# Mutating a minibinder against DinB

The target is the damage-inducible protein DinB from Halomonadaceae.

Target sequence: MIADYLRTLIDYHEWATQRLLGACMEVSEGDYRRDLGLHCHGIHGTLNHLLQTEELWLSRYLGKPAPDSATETDVYRESISGRDTLAAALREQCRQWRQAVSTLDDTSATERLSLEGGIGILELSRVELLFQVISYAIQLRGQLIYALTSLGNPDPGIDFLTYSSSP

Starting binder sequence: MRERTKEERRYRAELFQQKQEVRVHAEMLLFFLEHADPDDESYRRIIERLFRLLLEAMKRFLEALIKVLEARRR

The two are predicted to dock like this:
Amino acid sequence: MIADYLRTLIDYHEWATQRLLGACMEVSEGDYRRDLGLHCHGIHGTLNHLLQTEELWLSRYLGKPAPDSATETDVYRESISGRDTLAAALREQCRQWRQAVSTLDDTSATERLSLEGGIGILELSRVELLFQVISYAIQLRGQLIYALTSLGNPDPGIDFLTYSSSP
Amino acid sequence: MRERTKEERRYRAELFQQKQEVRVHAEMLLFFLEHADPDDESYRRIIERLFRLLLEAMKRFLEALIKVLEARRR
């Protein structure tokens, strides 16, 4: 069933995000906040952007108003200044995604949603929405791996094969 | 030993990112090819979408690689 496949992808998303957060929280304060020339500057900025994007898409998935901190754009905006507060918010966001997809079935997955975005009305199914969320998060996590390794920290190992091979 | 320009460093960061994106999308596609029922119509829709995402990631990877190679020629 398509809903089961989507739940597997969200489980990977939560696993990868939590594993990456653990590695990011071991970085020194100076390096954690360093501007590495990434679109959102460095680790803290990229994690903030990930949270903002996840909040926007979850609100859209649920048919709820987005929080003020949510954004659809790439423009850097620091909504949470504390690194531990940000990590906790991202972990909560992952739990909310897991709960949101727990009731997904093939009917609700293929239901068409009408969303208002910055450029007009967007129509998509929850299938399309979740693939967009998963794909964009993979991109941002790749930027974070680049940041970690550029600062001399180990790659935490968040490939899908690593996830799928875990006991 | 040649020092890299700021432009080349930026393109190399993008290349690293696009390589990771290609890897993860390829692994997802291979997982569903191995574990999903090929006679299920939902399977075909999932495989088609994963394949399209992989192709888009590969296109971005090639574009990033070309930028790095062009920057190195300076």
């Amino acid at each position: 069933m398509i809903a089961d496949y989507l739940r597997t992808l969200i489980d990977y998303h939560e696993w990868a995000t939590q594993r990456l957060l653990g590695a990011c929280m071991e970085v020194s304060e100076g390096d954690y906040r360093r501007d590495l020339g990434l679109h959102c500057h460095g680790i803290h900025g990229t994690l903030n952007h990930l949270l903002q994007t996840e909040e926007l898409w979850l609100s859209r998935y649920l048919g709820k108003p987005a929080p003020d901190s949510a954004t659809e754009t790439d423009v850097y905006r620091e909504s949470i200044s504390g690194r531990d507060t940000l990590a906790a918010a991202l972990r909560e966001q992952c739990r909310q995604w897991r709960q949101a997809v727990s009731t997904l079935d093939d009917t609700s997955a293929t239901e068409r949603l009408s969303l208002e975005g910055g450029i007009g009305i967007l129509e998509l199914s929850r299938v399309e929405l979740l693939f967009q969320v998963i794909s964009y998060a993979i991109q941002l996590r790749g930027q974070l791996i680049y940041a970690l390794t550029s600062l001399g920290n180990p790659d935490p190992g968040i490939d899908f094969l690593t996830y799928s091979s875990s006991p | 030993m040649r020092e890299r320009t700021k432009e080349e460093r930026r393109y190399r960061a993008e290349l690293f990112q696009q390589k990771q994106e290609v890897r993860v999308h390829a692994e997802m596609l291979l997982f569903f090819l191995e574990h999903a029922d090929p006679d299920d119509e939902s399977y075909r829709r999932i495989i088609e979408r994963l394949f399209r995402l992989l192709l888009e990631a590969m296109k971005r990877f090639l574009e990033a690689l070309i930028k790095v190679l062009e920057a190195r020629r300076r």

Every structure here is computed, and every statement about binding is inferred from those models rather than measured.

## Q20N+V24A+R45A

Problem: What does shortening three binder side chains with Q20N+V24A+R45A do?

Solution: Predicted binding is greatly reduced. In the starting design, binder Q20 rests on target G142 and binder V24 on target Y12 and I138, while binder R45 hardly reaches the target. The mutant cannot be placed reliably, so lost packing is only a possible cause. The starting design remains the incumbent, the best so far.

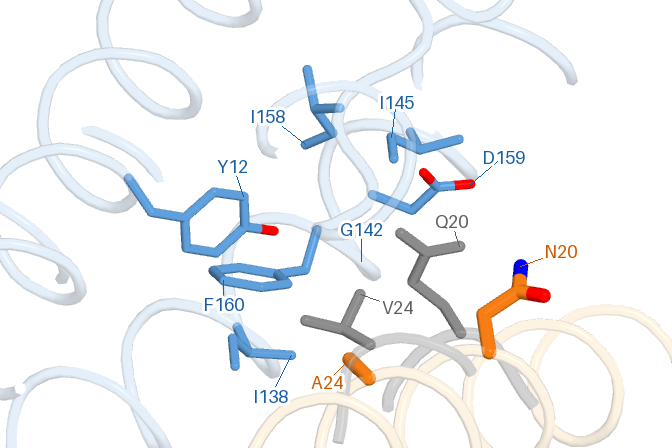
V24A and Q20N near target Y12, I138 and G142, with old side chains gray, new ones orange and target residues blue. Each close-up shows one of several predicted models, with close polar atoms joined by dashes; the text goes by what most predictions agree on, which may be fewer bonds.

## F32V+D40Y+R45L

Problem: How does the binder fare with F32V+D40Y+R45L?

Solution: The predicted effect is strongly negative, and the incumbent stays. Of the three original residues, only F32 makes firm contact, against target Y5 and L9. Valine may be too short to replace that ring, but the mutant's position is uncertain and the mutations are not tested separately.

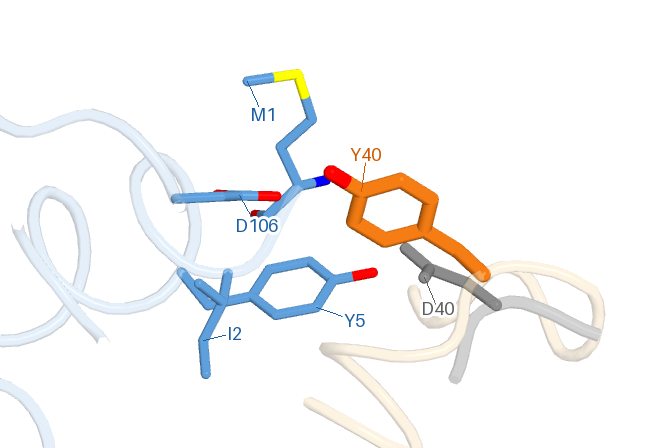
D40Y laid onto the incumbent's pose, near target M1, I2 and Y5.

## A13F+R49Q

Problem: What follows from A13F+R49Q, one mutation in each helix?

Solution: This design is expected to be a weaker binder and is dropped. Binder A13 originally sits against target Y146, and binder R49 against target F131. Phenylalanine could crowd the first site, or glutamine fall short of the second, though no dependable model shows either.

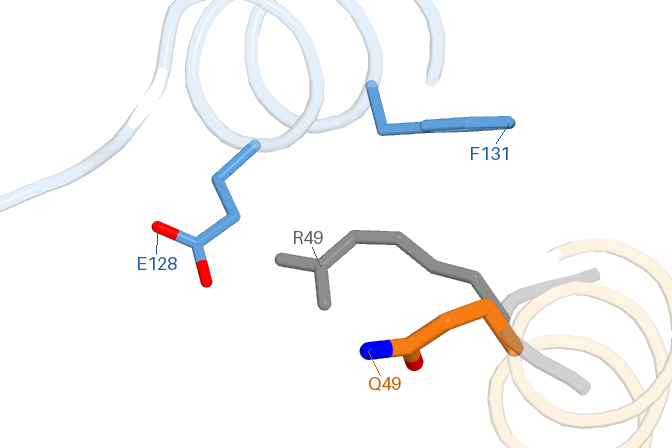
R49Q superimposed on the incumbent's pose, beside target E128 and F131.

## F16L+Q17G

Problem: What happens when F16L+Q17G shrinks two neighbors in the first helix?

Solution: Predicted binding is greatly improved. Leucine keeps the phenylalanine's hydrophobic contacts with target I145 and Y146. Glycine gives up the glutamine's packing against target Q139 and Q143 and its hydrogen bond to Q143, while binder A13 gains target L38. Less bulk may let the helix settle closer, although neither mutation can be credited alone. This design becomes the incumbent.

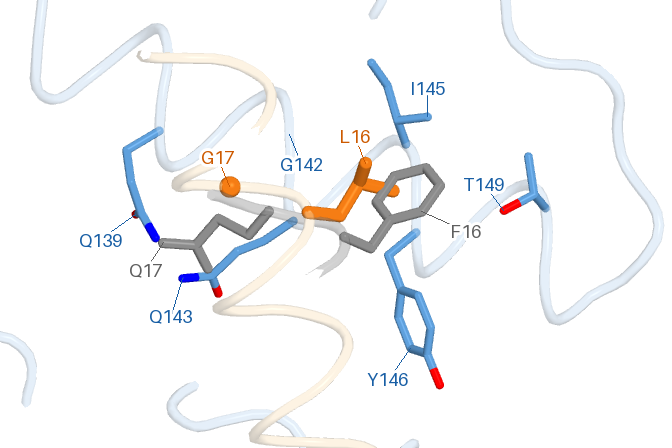
F16L and Q17G facing target Q139, Q143, I145 and Y146.

## G17A+Q18F+Q20M

Problem: How does the added hydrophobic surface of G17A+Q18F+Q20M play out?

Solution: Predicted binding is reduced, so the incumbent holds. Binder A17 and F18 both meet target Q139, which their predecessors only graze. Binder M20 keeps target G142 but loses the glutamine's contact with target I138 and hydrogen bond to target D159. Binder A13 also loses target L38. The new packing may not repay these losses.

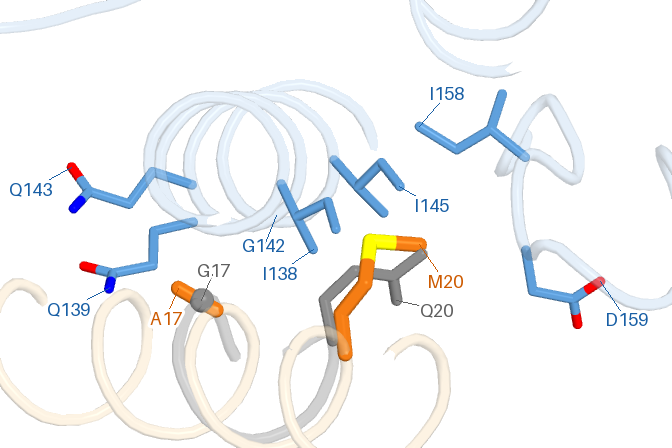
Q20M and G17A opposite target I138, Q139, G142 and D159.

## R9W+A13L

Problem: What does R9W+A13L do near the start of the first helix?

Solution: A much weaker binder is expected, and neither mutation is kept. Tryptophan trades the arginine's hydrogen bond to the backbone of target L36 for contact with target S150. Leucine retains target L38 and Y146, and touches L36 in place of Q143. As with A13F, extra bulk may be unwelcome, but the contacts do not explain so large a drop.

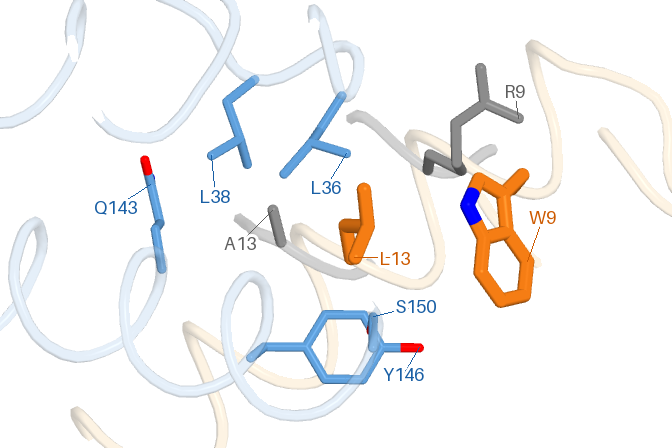
A13L and R9W among target L36, L38, Y146 and S150.

## E21R+R23V+F31L

Problem: How does the binder respond when E21R+R23V+F31L redistributes charge and removes a ring?

Solution: Predicted binding falls sharply, leaving the incumbent in place. Before mutation, binder E21 lies against target I138 and Q139, binder R23 forms a salt bridge with target D159, and binder F31 contacts target F160 and S164. Valine cannot form that bridge, but without a trustworthy pose the cause stays open.

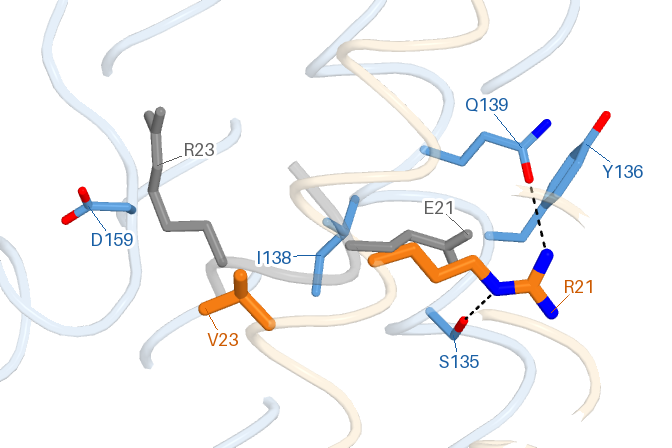
E21R and R23V near target I138, Q139 and D159.

## L16D+S42F+L50K

Problem: What is the effect of L16D+S42F+L50K?

Solution: The predicted effect is strongly negative, and the design is discarded. In the incumbent, binder L16 covers target I145 and Y146, binder L50 meets target F131, and binder S42 hydrogen-bonds to the backbone of target I2. Burying charges on hydrophobic patches is usually costly, and phenylalanine lacks serine's hydroxyl. Both explanations are tentative because no convincing complex emerges.

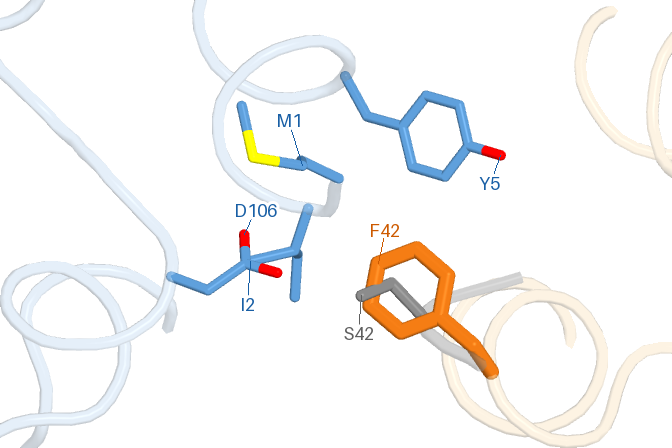
S42F laid onto the incumbent's pose, beside target M1, I2 and Y5.

## E14Y+E21D+F32Y

Problem: Where do two tyrosines and a shorter acid, E14Y+E21D+F32Y, leave the binder?

Solution: It is expected to bind far more weakly, so the incumbent stands. Binder E14 initially only brushes target Q143. Aspartate might lose the reach of binder E21 to target I138 and Q139, and binder Y32 adds a hydroxyl where phenylalanine meets target Y5 and L9. The mutant's placement is too uncertain to check these ideas.

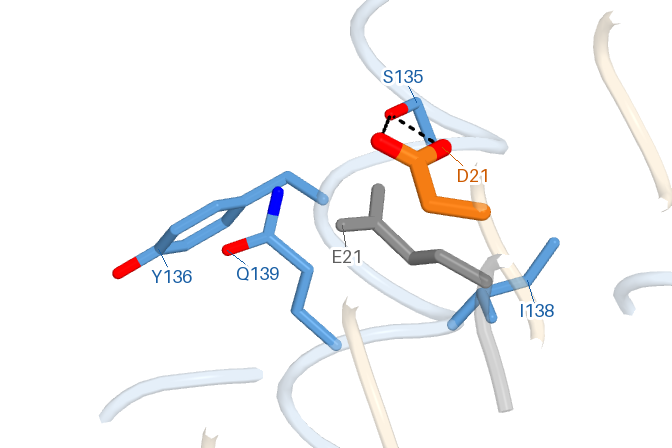
E21D alongside target S135, Y136, I138 and Q139.

## R9Y+A36S+L53F

Problem: Does R9Y+A36S+L53F change the prediction?

Solution: Predicted binding is essentially unchanged, and the incumbent is retained. Binder Y9 contacts target L36, L38 and Y146, and hydrogen-bonds to S150 instead of L36. Binder F53 adds target E128 and Q132 to the leucine's contact with target F131. However, binder S36 loses target Y5, and in the shifted pose binder Q20 leaves target G142 and D159. Gains and losses may cancel.

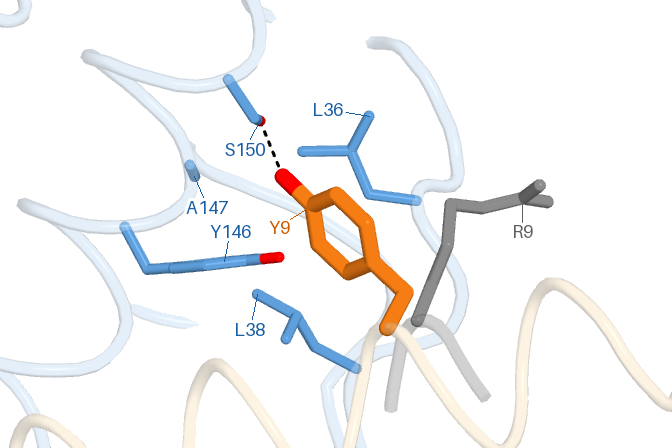
R9Y among target L36, L38, Y146 and S150.

## R9H+H25L

Problem: What comes of adding one histidine and removing another with R9H+H25L?

Solution: The predicted effect is positive. Binder H9 lies against target L36 and Y146, hydrogen-bonding to Y146 rather than to the L36 backbone. Binder L25 still touches target S135, without the histidine's hydrogen bond.

The whole binder also shifts: its R4 bonds to target Y146 and its K6 reaches target D35 and L36, while its Q20 leaves target G142 and D159. Better anchoring of the binder's N-terminal end may explain the gain. Both mutations enter the new incumbent.

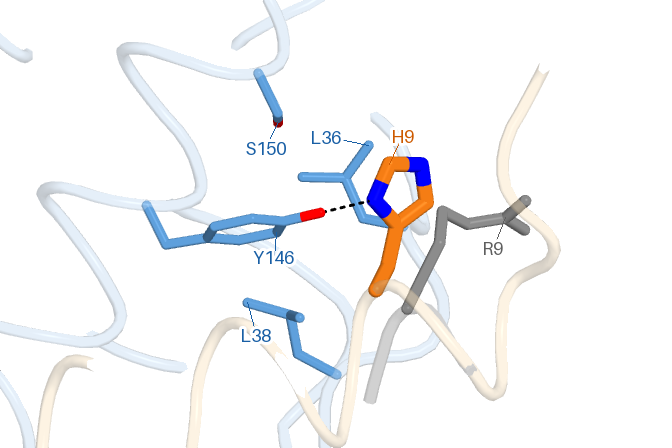
R9H beside target L36, L38, Y146 and S150.

## R10L+M28E+F32N

Problem: How do the polarity swaps in R10L+M28E+F32N turn out?

Solution: Predicted binding is severely reduced, and none is carried forward. In the incumbent, binder R10 contacts target L38 and H39, while binder M28 and F32 together cover target M1, Y5, L9, F131 and I134. Glutamate and asparagine probably suit that greasy surface poorly, though the model finds no reliable arrangement to inspect.

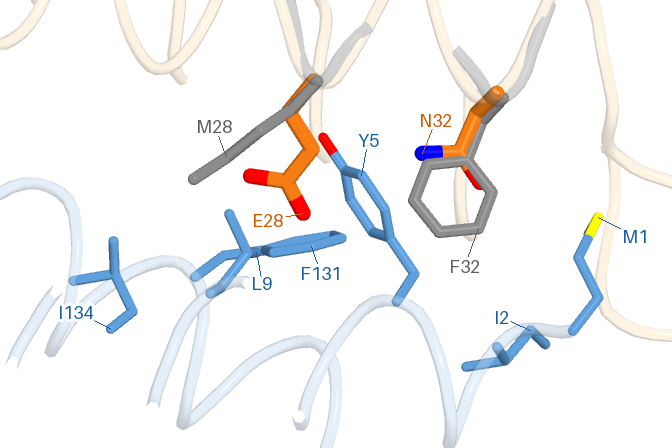
M28E and F32N overlaid on the incumbent's pose, near target Y5, L9, F131 and I134.

## R12E+L53R

Problem: What do the charge changes in R12E+L53R do?

Solution: The predicted effect is about neutral, so the incumbent continues. Binder E12 leans on target Y146 just as arginine does. Binder R53 hydrogen-bonds to target Q132 and S135, whereas leucine only skims target F131. Meanwhile, binder M28 loses target Y5 and L9, which may offset the new bonds.

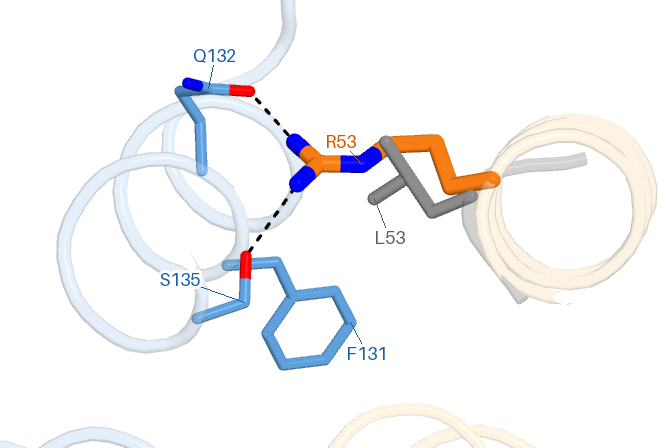
L53R near target F131, Q132 and S135.

## R12E+A36D

Problem: What if R12E is paired with A36D?

Solution: Predicted binding stays about level, and the pair is not adopted. Binder position 12 again keeps target Y146, suggesting that this contact tolerates either charge. Neither alanine nor aspartate at binder position 36 touches the target consistently in this pose.

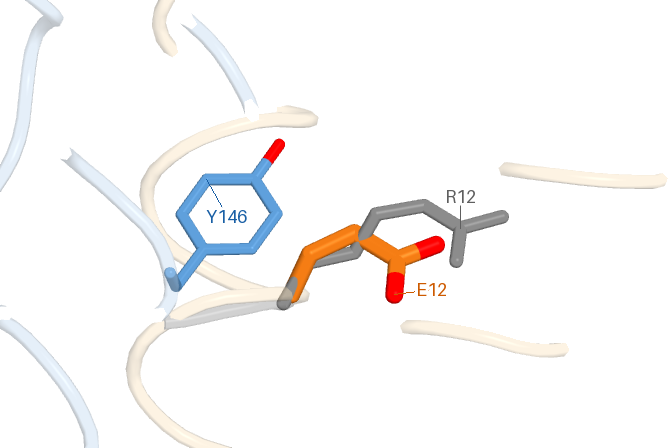
R12E next to target Y146.

## H35E+S42A+L53R

Problem: How does H35E+S42A+L53R compare with the incumbent?

Solution: It is expected to bind about equally well and does not replace it. Binder E35 loses the histidine's contact with target M1, and binder A42 only grazes target T110, where serine makes firmer contact. Binder R53 again bonds to target Q132 and S135, so added hydrogen bonds do not guarantee a better prediction.

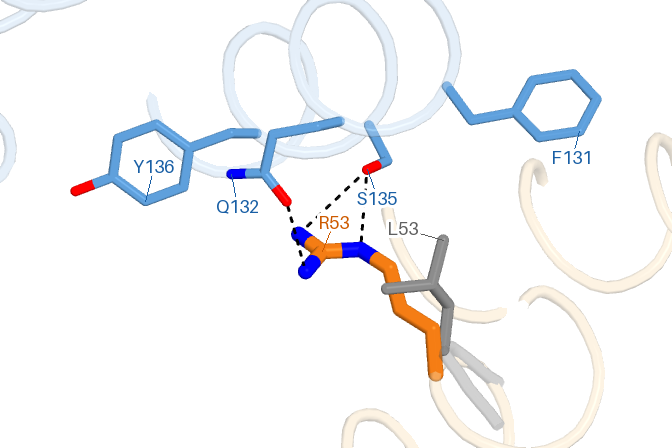
L53R with target F131, Q132, S135 and Y136.

## R12E+E27G

Problem: What is the result of R12E+E27G?

Solution: Predicted binding is greatly reduced, and the incumbent remains. Binder E12 keeps target Y146, and binder position 27 has little contact before or after. Farther away, binder K6 loses target D35 and L36, and binder A13 loses target L38. Since R12E appears in two neutral designs, glycine loosening the helix here is a plausible cause, but E27G is never tested alone.

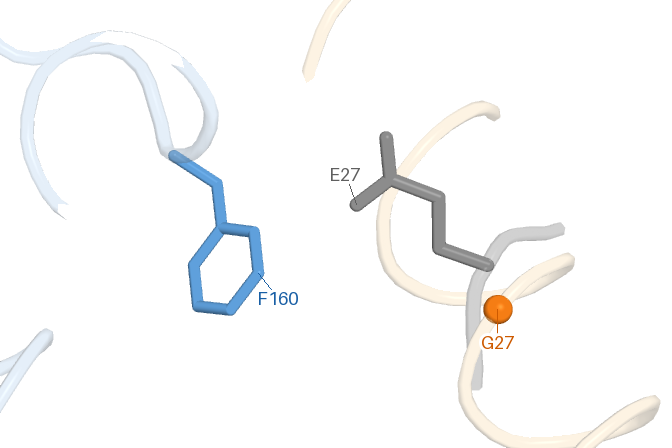
E27G near target F160.

## Q20M+F32L+S42A

Problem: What does the combination Q20M+F32L+S42A produce?

Solution: This design is expected to be a stronger binder and becomes the incumbent. Binder M20 nestles against target I138 and I145, a hydrophobic pair that glutamine scarcely engages. Binder L32 keeps target F131 while releasing M1 and Y5. Binder A42 eases off target T110, which binder Y43 now contacts.

Q20M also appears in an earlier design with reduced predicted binding. There it removes a hydrogen bond to target D159, whereas here that bond is already gone. Context may therefore matter, but the gain belongs to the three mutations together.

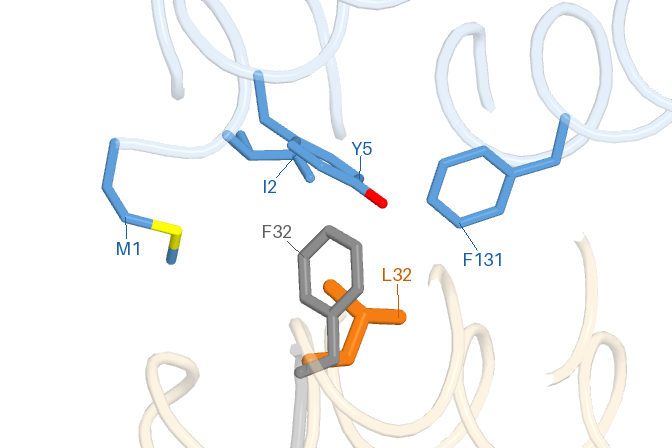
F32L near target M1, I2, Y5 and F131.

## R9H+F16L+Q17G+Q20M+H25L+F32L+S42A

The best design overall carries these seven mutations. Its interface is modelled with confidence, and its predicted binding is greatly improved over the start.

Final binder sequence: MRERTKEEHRYRAELLGQKMEVRVLAEMLLFLLEHADPDDEAYRRIIERLFRLLLEAMKRFLEALIKVLEARRR

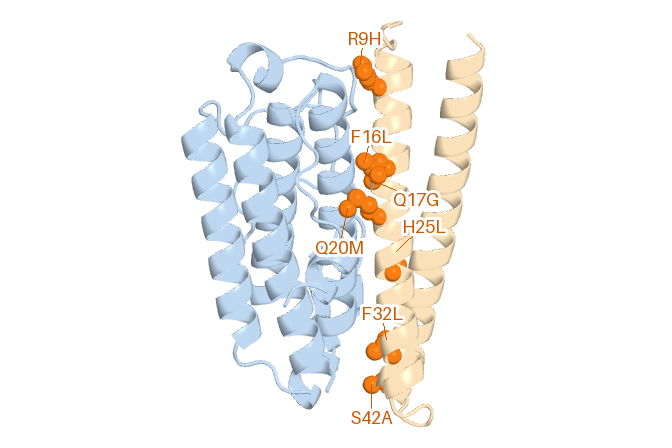
The final complex, with the target pale blue, the binder pale orange and side chains that differ from the start as orange spheres.

## What DinB wants from a binder

The predictions favor a long first helix with polar anchors near its start. Binder R4 and H9 hydrogen-bond to target Y146, binder K6 pairs with target D35, and binder E14 bonds to target H39. They also favor small residues opposite target Q143, namely binder A13 and G17.

Hydrophobic side chains carry much of the rest. Binder L16, M20 and V24 cover target I138, I145 and Y146, while binder M28, L32 and L50 surround target F131. Two long, charged side chains add support: binder E21 bonds to target Q139, and binder R49 forms a salt bridge with target E128.

The predictions disfavor designs with bulk at binder position 13, charge at 16, 28 or 50, valine or polar groups at 32, arginine or aspartate at 21, or glycine at 27. Binder positions 12, 36 and 53 appear more tolerant. Because every design changes several residues at once, these preferences are inferred from combinations.